# Tuning a nanobody against Vibrio ribosome recycling factor

The target was ribosome recycling factor from Vibrio.

Target sequence: MTETTLTIPLPSLIHRIGGMQTKALKMVATQHQCELKRVRRSRNWQLQGEALHIEQFYRQCQQQSPDTLKFVINKIAPVLAQNQTLLEPLADKLQRLLREQPNLTLSELMAQTQCTVQQARQARFAVEE

Starting nanobody: QVQLQESGGGLVQAGGSLRLSCAASGNSLSEYATGWYRQAPGKEREFVAGINVFGSTNYADSVKGRFTISRDNAKNTVYLQMNSLKPEDTAVYYCAVSRNLLTIGRLSYDYWGQGTQVTVSS

The two are predicted to dock like this:
Amino acid sequence: MTETTLTIPLPSLIHRIGGMQTKALKMVATQHQCELKRVRRSRNWQLQGEALHIEQFYRQCQQQSPDTLKFVINKIAPVLAQNQTLLEPLADKLQRLLREQPNLTLSELMAQTQCTVQQARQARFAVEE
Amino acid sequence: QVQLQESGGGLVQAGGSLRLSCAASGNSLSEYATGWYRQAPGKEREFVAGINVFGSTNYADSVKGRFTISRDNAKNTVYLQMNSLKPEDTAVYYCAVSRNLLTIGRLSYDYWGQGTQVTVSS
């Protein structure tokens, strides 16, 4: 599990929302670059994905099917609340890292964040004004 | 490769009812969001009703309370039940599907049927 990946446990998912809705949820999760999988030898499921993808999936569920997916929404919400720094936009993250580590080179910043050189340069300009 | 065929259109008196069907082949409709659109002569195509993969629905204001969209996965068919029809409902009705499984009325529909004519006489 990477630093930016979240895992949301969904205990007894089929019992809570039904088999048809679970199949549909798995397809929707895949469309948001998230993975809904059953935990092997278990009635429990888990939703896994990058924090920003999980947050986008969460927003769409709230907008389009809030009642049907209430159980799932209620399980995602506290995980997102506990991981707010992972939802930080890339530009803000780069500026924060440069402020926290003033000696960080652009090459080191790119290695840590996988950003482009242009994004790294823009963040340094923004921090130095 | 989904193919869509509308049926159930025709001529009906104002106040009457019709049920449109959209039968799919090639792929299961359970893997799509589905919508109905209509186009009257000389007008732009307009959204009528949509249903997403979870069964959440949306309707144009002009048809709320009169039209009902539903899906029968066993028959791979989506229906539009049209009640209390008015002459202004006269149009070609198109069924469409989207790979965006949550949409209930967005414009990004990927596959369209050929249309079925509905004519409501006064």
């Amino acid at each position: 599990m990477t630093e930016t990946t979240l895992t949301i446990p969904l205990p007894s998912l089929i019992h809570r929302i039904g088999g048809m809705q679970t199949k549909a949820l798995k397809m929707v999760a895949t469309q948001h670059q998230c993975e809904l999988k059953r935990v092997r030898r278990s009635r429990n499921w888990q939703l896994q994905g990058e924090a920003l993808h999980i947050e986008q999936f969460y927003r769409q569920c709230q907008q389009q099917s809030p009642d049907t997916l209430k159980f799932v929404i209620n399980k995602i919400a506290p995980v997102l609340a506990q991981n707010q720094t992972l939802l930080e936009p890339l530009a803000d993250k780069l500026q924060r890292l440069l402020r926290e580590q003033p000696n960080l080179t652009l090459s080191e910043l790119m290695a840590q964040t996988q950003c482009t050189v242009q994004q790294a340069r823009q963040a340094r300009f923004a921090v130095e004004e | 490769q989904v193919q869509l065929q509308e049926s159930g259109g025709g001529l009906v008196q104002a106040g009457g009812s019709l049920r449109l069907s959209c039968a799919a082949s090639g792929n299961s409709l359970s893997e799509y969001a589905t919508g109905w659109y209509r186009q009257a002569p000389g007008k732009e195509r307009e959204f009528v009703a949509g249903i997403n993969v979870f069964g959440s629905t949306n309707y144009a204001d002009s048809v709320k309370g009169r039209f009902t969209i539903s899906r029968d996965n066993a028959k791979n068919t989506v229906y539009l039940q049209m009640n209390s029809l008015k002459p202004e409902d006269t149009a070609v009705y198109y069924c469409a599907v989207s790979r965006n499984l949550l949409t209930i009325g967005r414009l990004s529909y990927d596959y369209w049927g050929q249309g079925t004519q509905v004519t409501v006489s006064s």

All structures and outcomes here were computed from predicted models of the interface, not measured.

## Round 1: E31L

The swap modeled here was E31L, and it appeared to impair binding. Binder Glu31 (numbered sequentially along the chain) sat in CDR1 and rested against target Met27. Leucine would normally be a reasonable neighbor for methionine, but the variant could not be placed reliably on the target, so the cause of the drop was unclear.

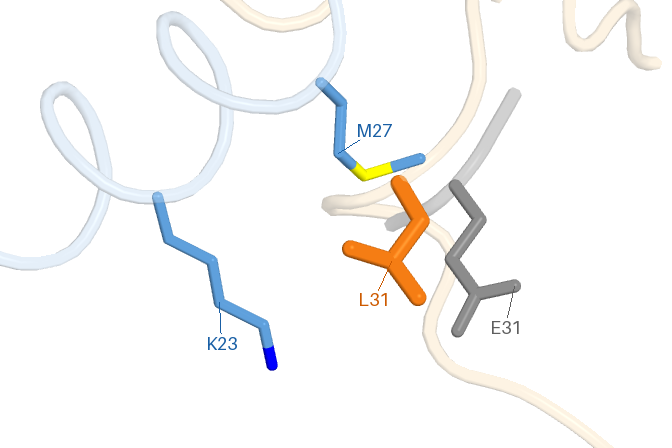
E31L near target Lys23 and Met27, with the old side chain in gray, the new one in orange and target residues in blue. Each close-up shows one of several predicted models, with close polar atoms joined by dashes; the text goes by what most predictions agree on, which may be fewer bonds.

## Round 2: L101N

The prediction for L101N: probable impairment. In CDR3, binder Leu101 lay against Met27, Val28 and Gln31 of a target helix, and its backbone hydrogen-bonded to that glutamine. The asparagine variant had no dependable binding position. A small polar amide may have been a poor cover for the greasy methionine and valine.

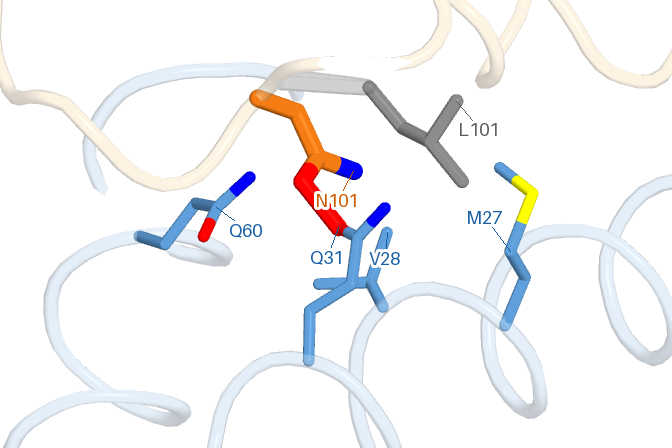
L101N with target Met27, Val28, Gln31 and Gln60.

## Round 3: E31L/L101R

Relative to the starting design, E31L/L101R was predicted to be detrimental to binding. The pair removed a negative charge from CDR1 and added a positive one to CDR3, changing two binder residues that had touched target Met27. Neither new side chain could be located with confidence, and the starting design stayed.

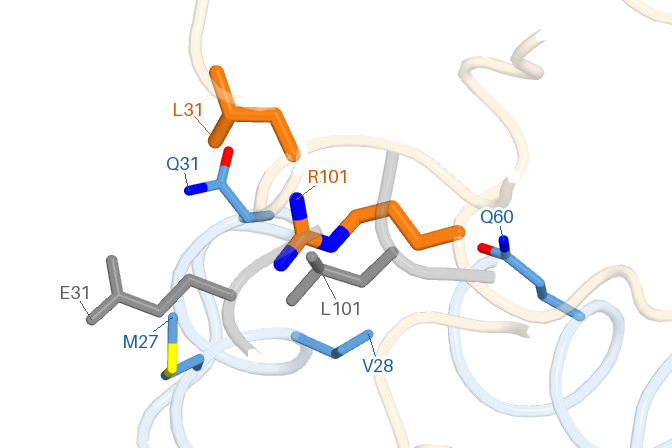
E31L/L101R with target Met27, Val28, Gln31 and Gln60.

## Round 4: E31D

This round modeled E31D, which appeared to weaken binding. Aspartate kept the charge of binder Glu31 on a side chain one methylene shorter. The lost reach may have cost the contact with target Met27, though the model was too uncertain to show it.

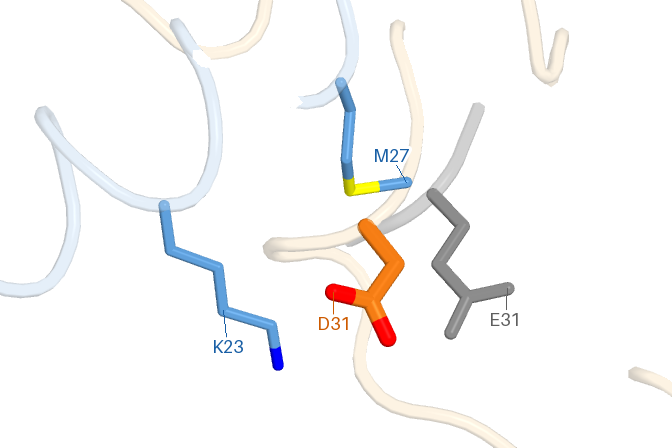
E31D beside target Lys23 and Met27.

## Round 5: F54Y

The computed verdict on F54Y: probably a loss. Binder Phe54, in CDR2, nestled among target Ala24, Leu25, Val28, Ser65, Thr68 and Leu69. With tyrosine, no convincing arrangement emerged. The added hydroxyl would need both room and a hydrogen-bond partner, which this largely nonpolar site may not have offered.

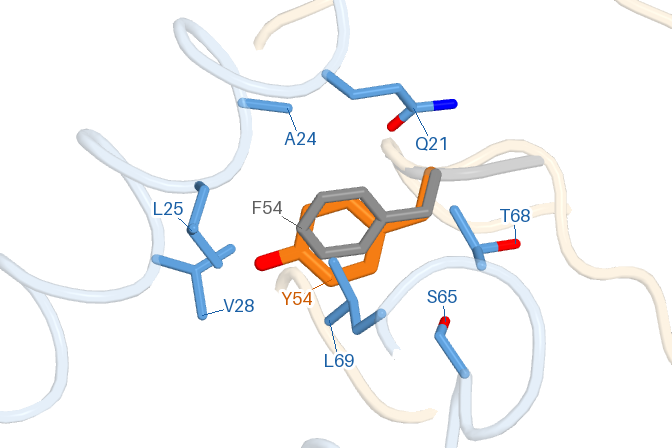
F54Y laid onto the earlier design's pose, with target Gln21, Ala24, Leu25, Val28, Ser65, Thr68 and Leu69.

## Round 6: S98G

Compared with the starting design, S98G was predicted to benefit binding. Binder position 98, in CDR3, made no consistent target contact as either serine or glycine. Farther along the loop, however, the backbone of Ile104 gained a hydrogen bond to target Gln64. Glycine allows backbone angles that other residues resist, so it may have let the loop settle differently. S98G was carried forward.

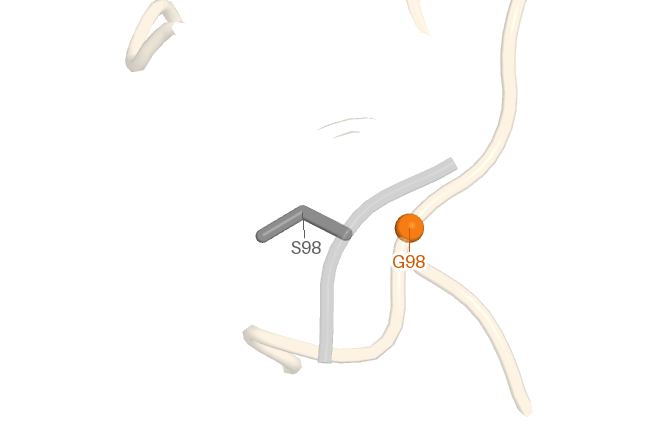
S98G, with no target residue close enough to be drawn.

## Round 7: E31L/L101R

Modeled on the S98G design, E31L/L101R appeared to impair binding severely. In that design, binder Glu31 formed a salt bridge with target Lys23, while binder Leu101 covered target Met27, Val28 and Gln31. The variant had no trustworthy docking geometry, plausibly because it gave up a charge pair and a hydrophobic contact patch together.

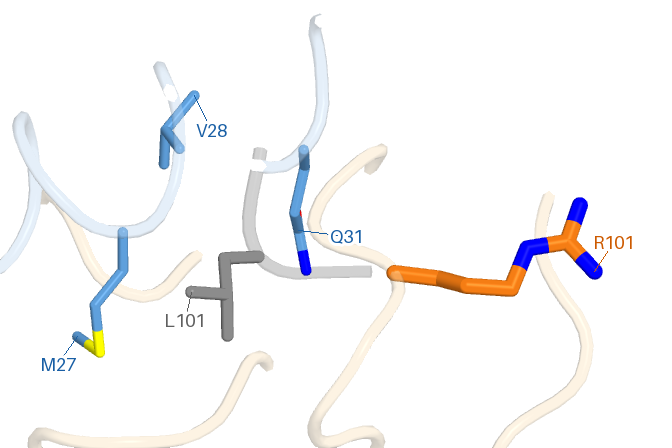
L101R laid onto the earlier design's pose, with target Met27, Val28 and Gln31.

## Round 8: L101R/L107I

The prediction for L101R/L107I: probable impairment, and a large one. Binder Leu101 had leaned on target Met27, Val28 and Gln31, whereas Leu107, also in CDR3, had no lasting target contact. That made the arginine the more obvious suspect, but the variant's placement was uncertain and this round could not separate the swaps.

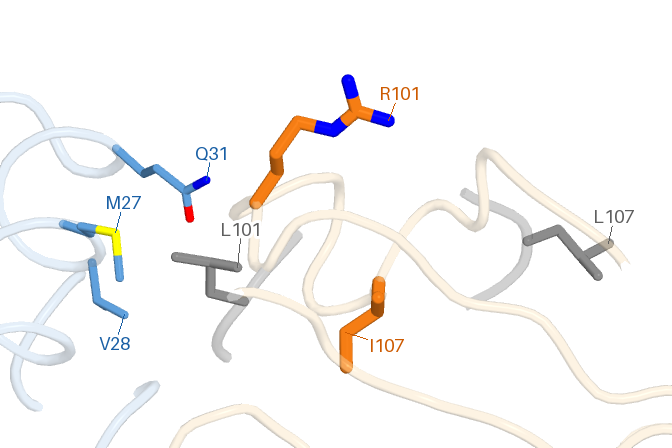
L101R/L107I laid onto the earlier design's pose, with target Met27, Val28 and Gln31.

## Round 9: E31L/L107I

Relative to the best design so far, E31L/L107I was predicted to be strongly detrimental. Leucine at binder position 31 could not keep the salt bridge to target Lys23, while position 107 had no regular contact to lose. The missing charge pair may have contributed, but there was no reliable complex to check this against.

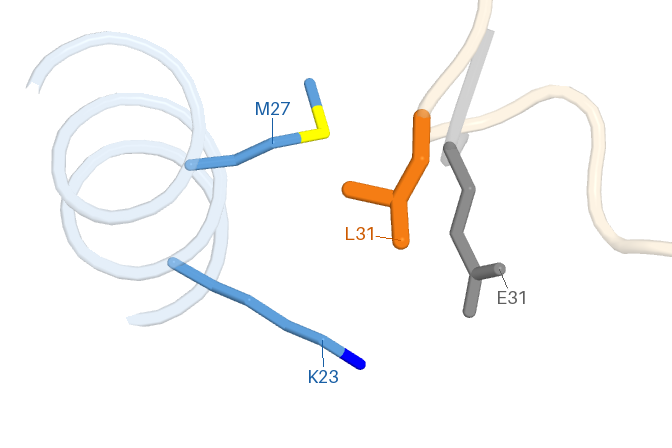
E31L with target Lys23 and Met27.

## Round 10: L101R

Here L101R was modeled as the only addition to S98G, and it appeared to hurt binding badly. This swap was therefore enough for a large drop without the partners it had in rounds 7 and 8. The model found no clear placement, suggesting that a long, charged side chain fitted poorly where leucine had met target Met27, Val28 and Gln31.

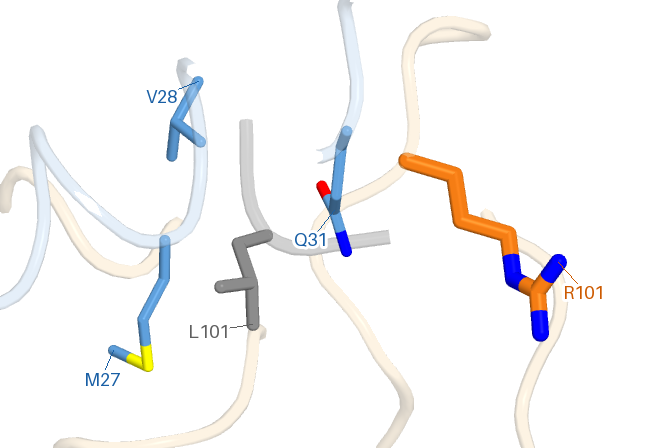
L101R overlaid on the earlier design's pose, beside target Met27, Val28 and Gln31.

## Round 11: L107I

The computed verdict on L107I: probable impairment. Binder Leu107 had no persistent hold on the target and the variant could not be positioned confidently, so contacts did not explain the result. Isoleucine branches closer to the backbone, which might have disturbed the shape of CDR3 in this design.

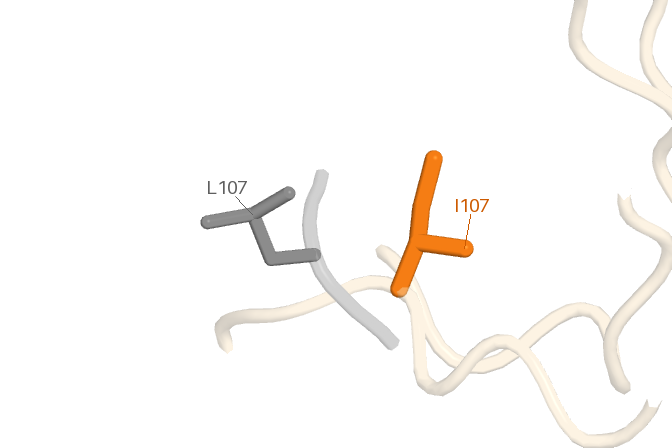
L107I laid onto the earlier design's pose, with no target residue near enough to be drawn.

## Round 12: I104A

Against the best design so far, I104A was expected to be harmful to binding. Binder Ile104, in CDR3, hydrogen-bonded to target Gln64 through its backbone. Alanine could in principle make the same bond, yet the variant had no well-defined binding mode. The larger side chain may have helped hold the loop in position. S98G remained the only swap retained.

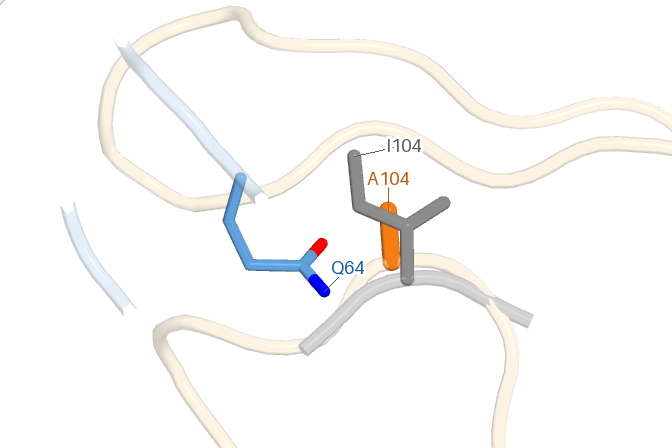
I104A with target Gln64.

## Round 13: L101R/I104A

What was modeled here was L101R/I104A, and it appeared to enhance binding. The nanobody shifted on the target. Binder Arg101 touched target Gln31 but not Met27 or Val28, and binder Ala104 had no consistent contact in place of the backbone bond to target Gln64.

CDR2 contacts changed too. Binder Asn52 traded its hydrogen bond to target Ser65 for one to the backbone of Gln64, and binder Val53 picked up target Met27. Binder Phe54 gained target Gln64 and lost Thr68, while binder Ser56 lost its packing against target Ser65.

Each swap had been unfavorable alone on the same design, so the gain belonged to the pair. Perhaps trimming position 104 allowed an arrangement that accommodated arginine. Both were carried forward.

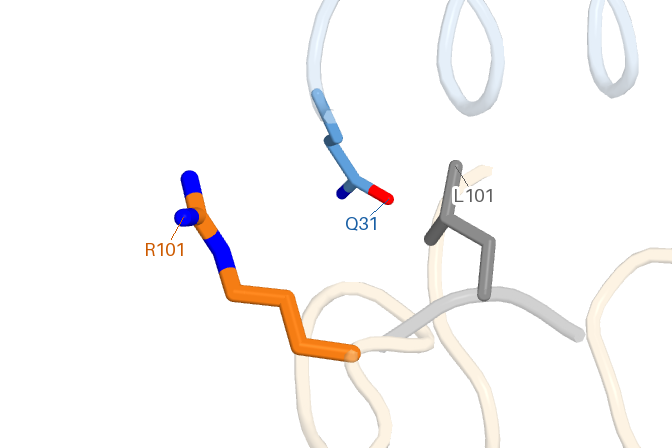
L101R with target Gln31, with the old binder laid onto the new pose.

## Round 14: E31L

The prediction for E31L: probable improvement, by a wide margin. Binder Glu31 had still formed a salt bridge with target Lys23. Leu31 instead settled against target Lys23 and Ala24, and binder Asn52 gained packing against target Gln64.

Lysine's hydrocarbon stem and alanine's methyl group can both suit leucine. Since the same swap had lost in round 1, the intervening swaps and the shifted pose probably made that surface usable. E31L was kept.

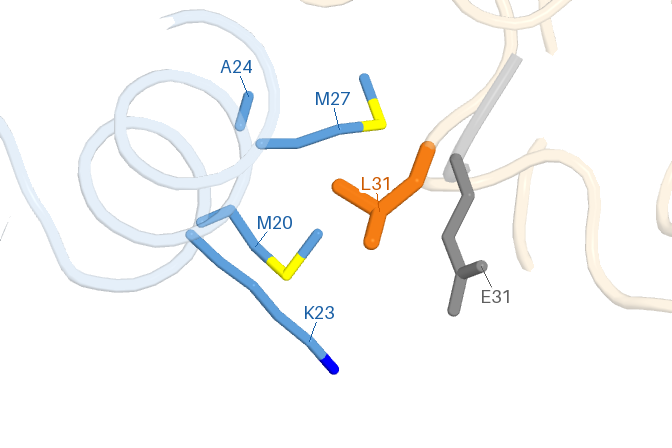
E31L with target Met20, Lys23, Ala24 and Met27.

## Round 15: L107I

Relative to the best design so far, L107I was predicted to be roughly neutral for binding. Either side chain at binder position 107 only grazed target Gln64, consistent with a peripheral role in this pose. The penalty from round 11 did not recur, but with no clear gain, Leu107 stayed.

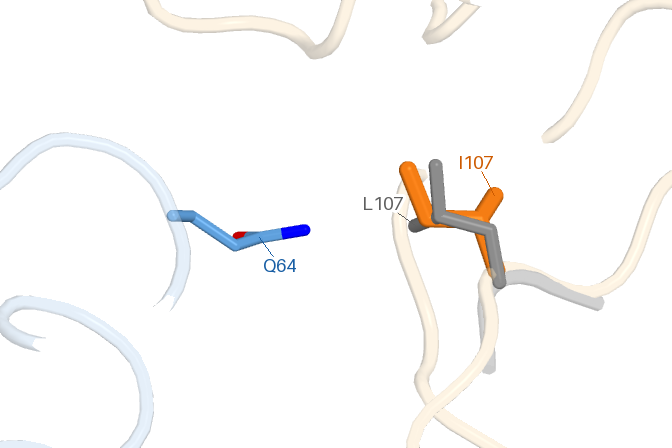
L107I with target Gln64.

## The final design and what the predictions favored

The best design overall was E31L/S98G/L101R/I104A. It was predicted to bind far better than the starting nanobody, with a confidently modeled interface.

Final sequence: QVQLQESGGGLVQAGGSLRLSCAASGNSLSLYATGWYRQAPGKEREFVAGINVFGSTNYADSVKGRFTISRDNAKNTVYLQMNSLKPEDTAVYYCAVGRNRLTAGRLSYDYWGQGTQVTVSS

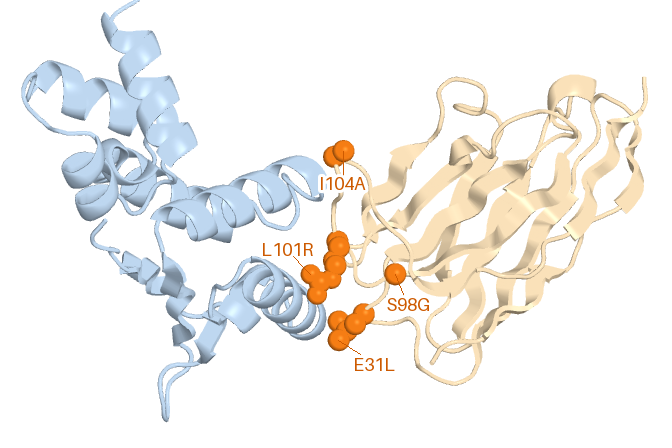
The whole final complex, with the target in pale blue, the binder in pale orange and side chains that differ from the start as orange spheres.

The predictions favored nonpolar side chains from CDR1 and CDR2 against the target's helical surface around Ala24. Binder Phe54 sat among target Gln21, Ala24, Leu25, Val28, Gln64, Ser65 and Leu69, with a backbone hydrogen bond to Gln21. Beside it, binder Val53 covered target Ala24 and Met27, and binder Leu31 met target Lys23 and Ala24.

Around that patch, the favored design met polar target residues with small polar side chains and backbone groups. Binder Asn52 and Ser56 hydrogen-bonded to the backbone of target Gln64, and Ser56 also bonded to target Ser65. In CDR3, the backbones of Arg99, Asn100 and Gly105 bonded to target Gln31, Gln60 and Gln63, respectively, and Asn100 also bonded to target Gln64. Binder Arg101 and Leu102 added packing against target Gln31 and Gln60, respectively. Most of these positions were never varied, so their side-chain preferences were only inferred from contacts.

The predictions also favored glycine at binder position 98, despite its lack of steady contact. They argued against tyrosine at 54, aspartate at 31 and asparagine at 101, at least in the starting design, and gave no support for isoleucine at 107. Above all, they argued against transferring swaps out of context: Arg101 and Ala104 were favored only together, and Leu31 only once that pair was in place.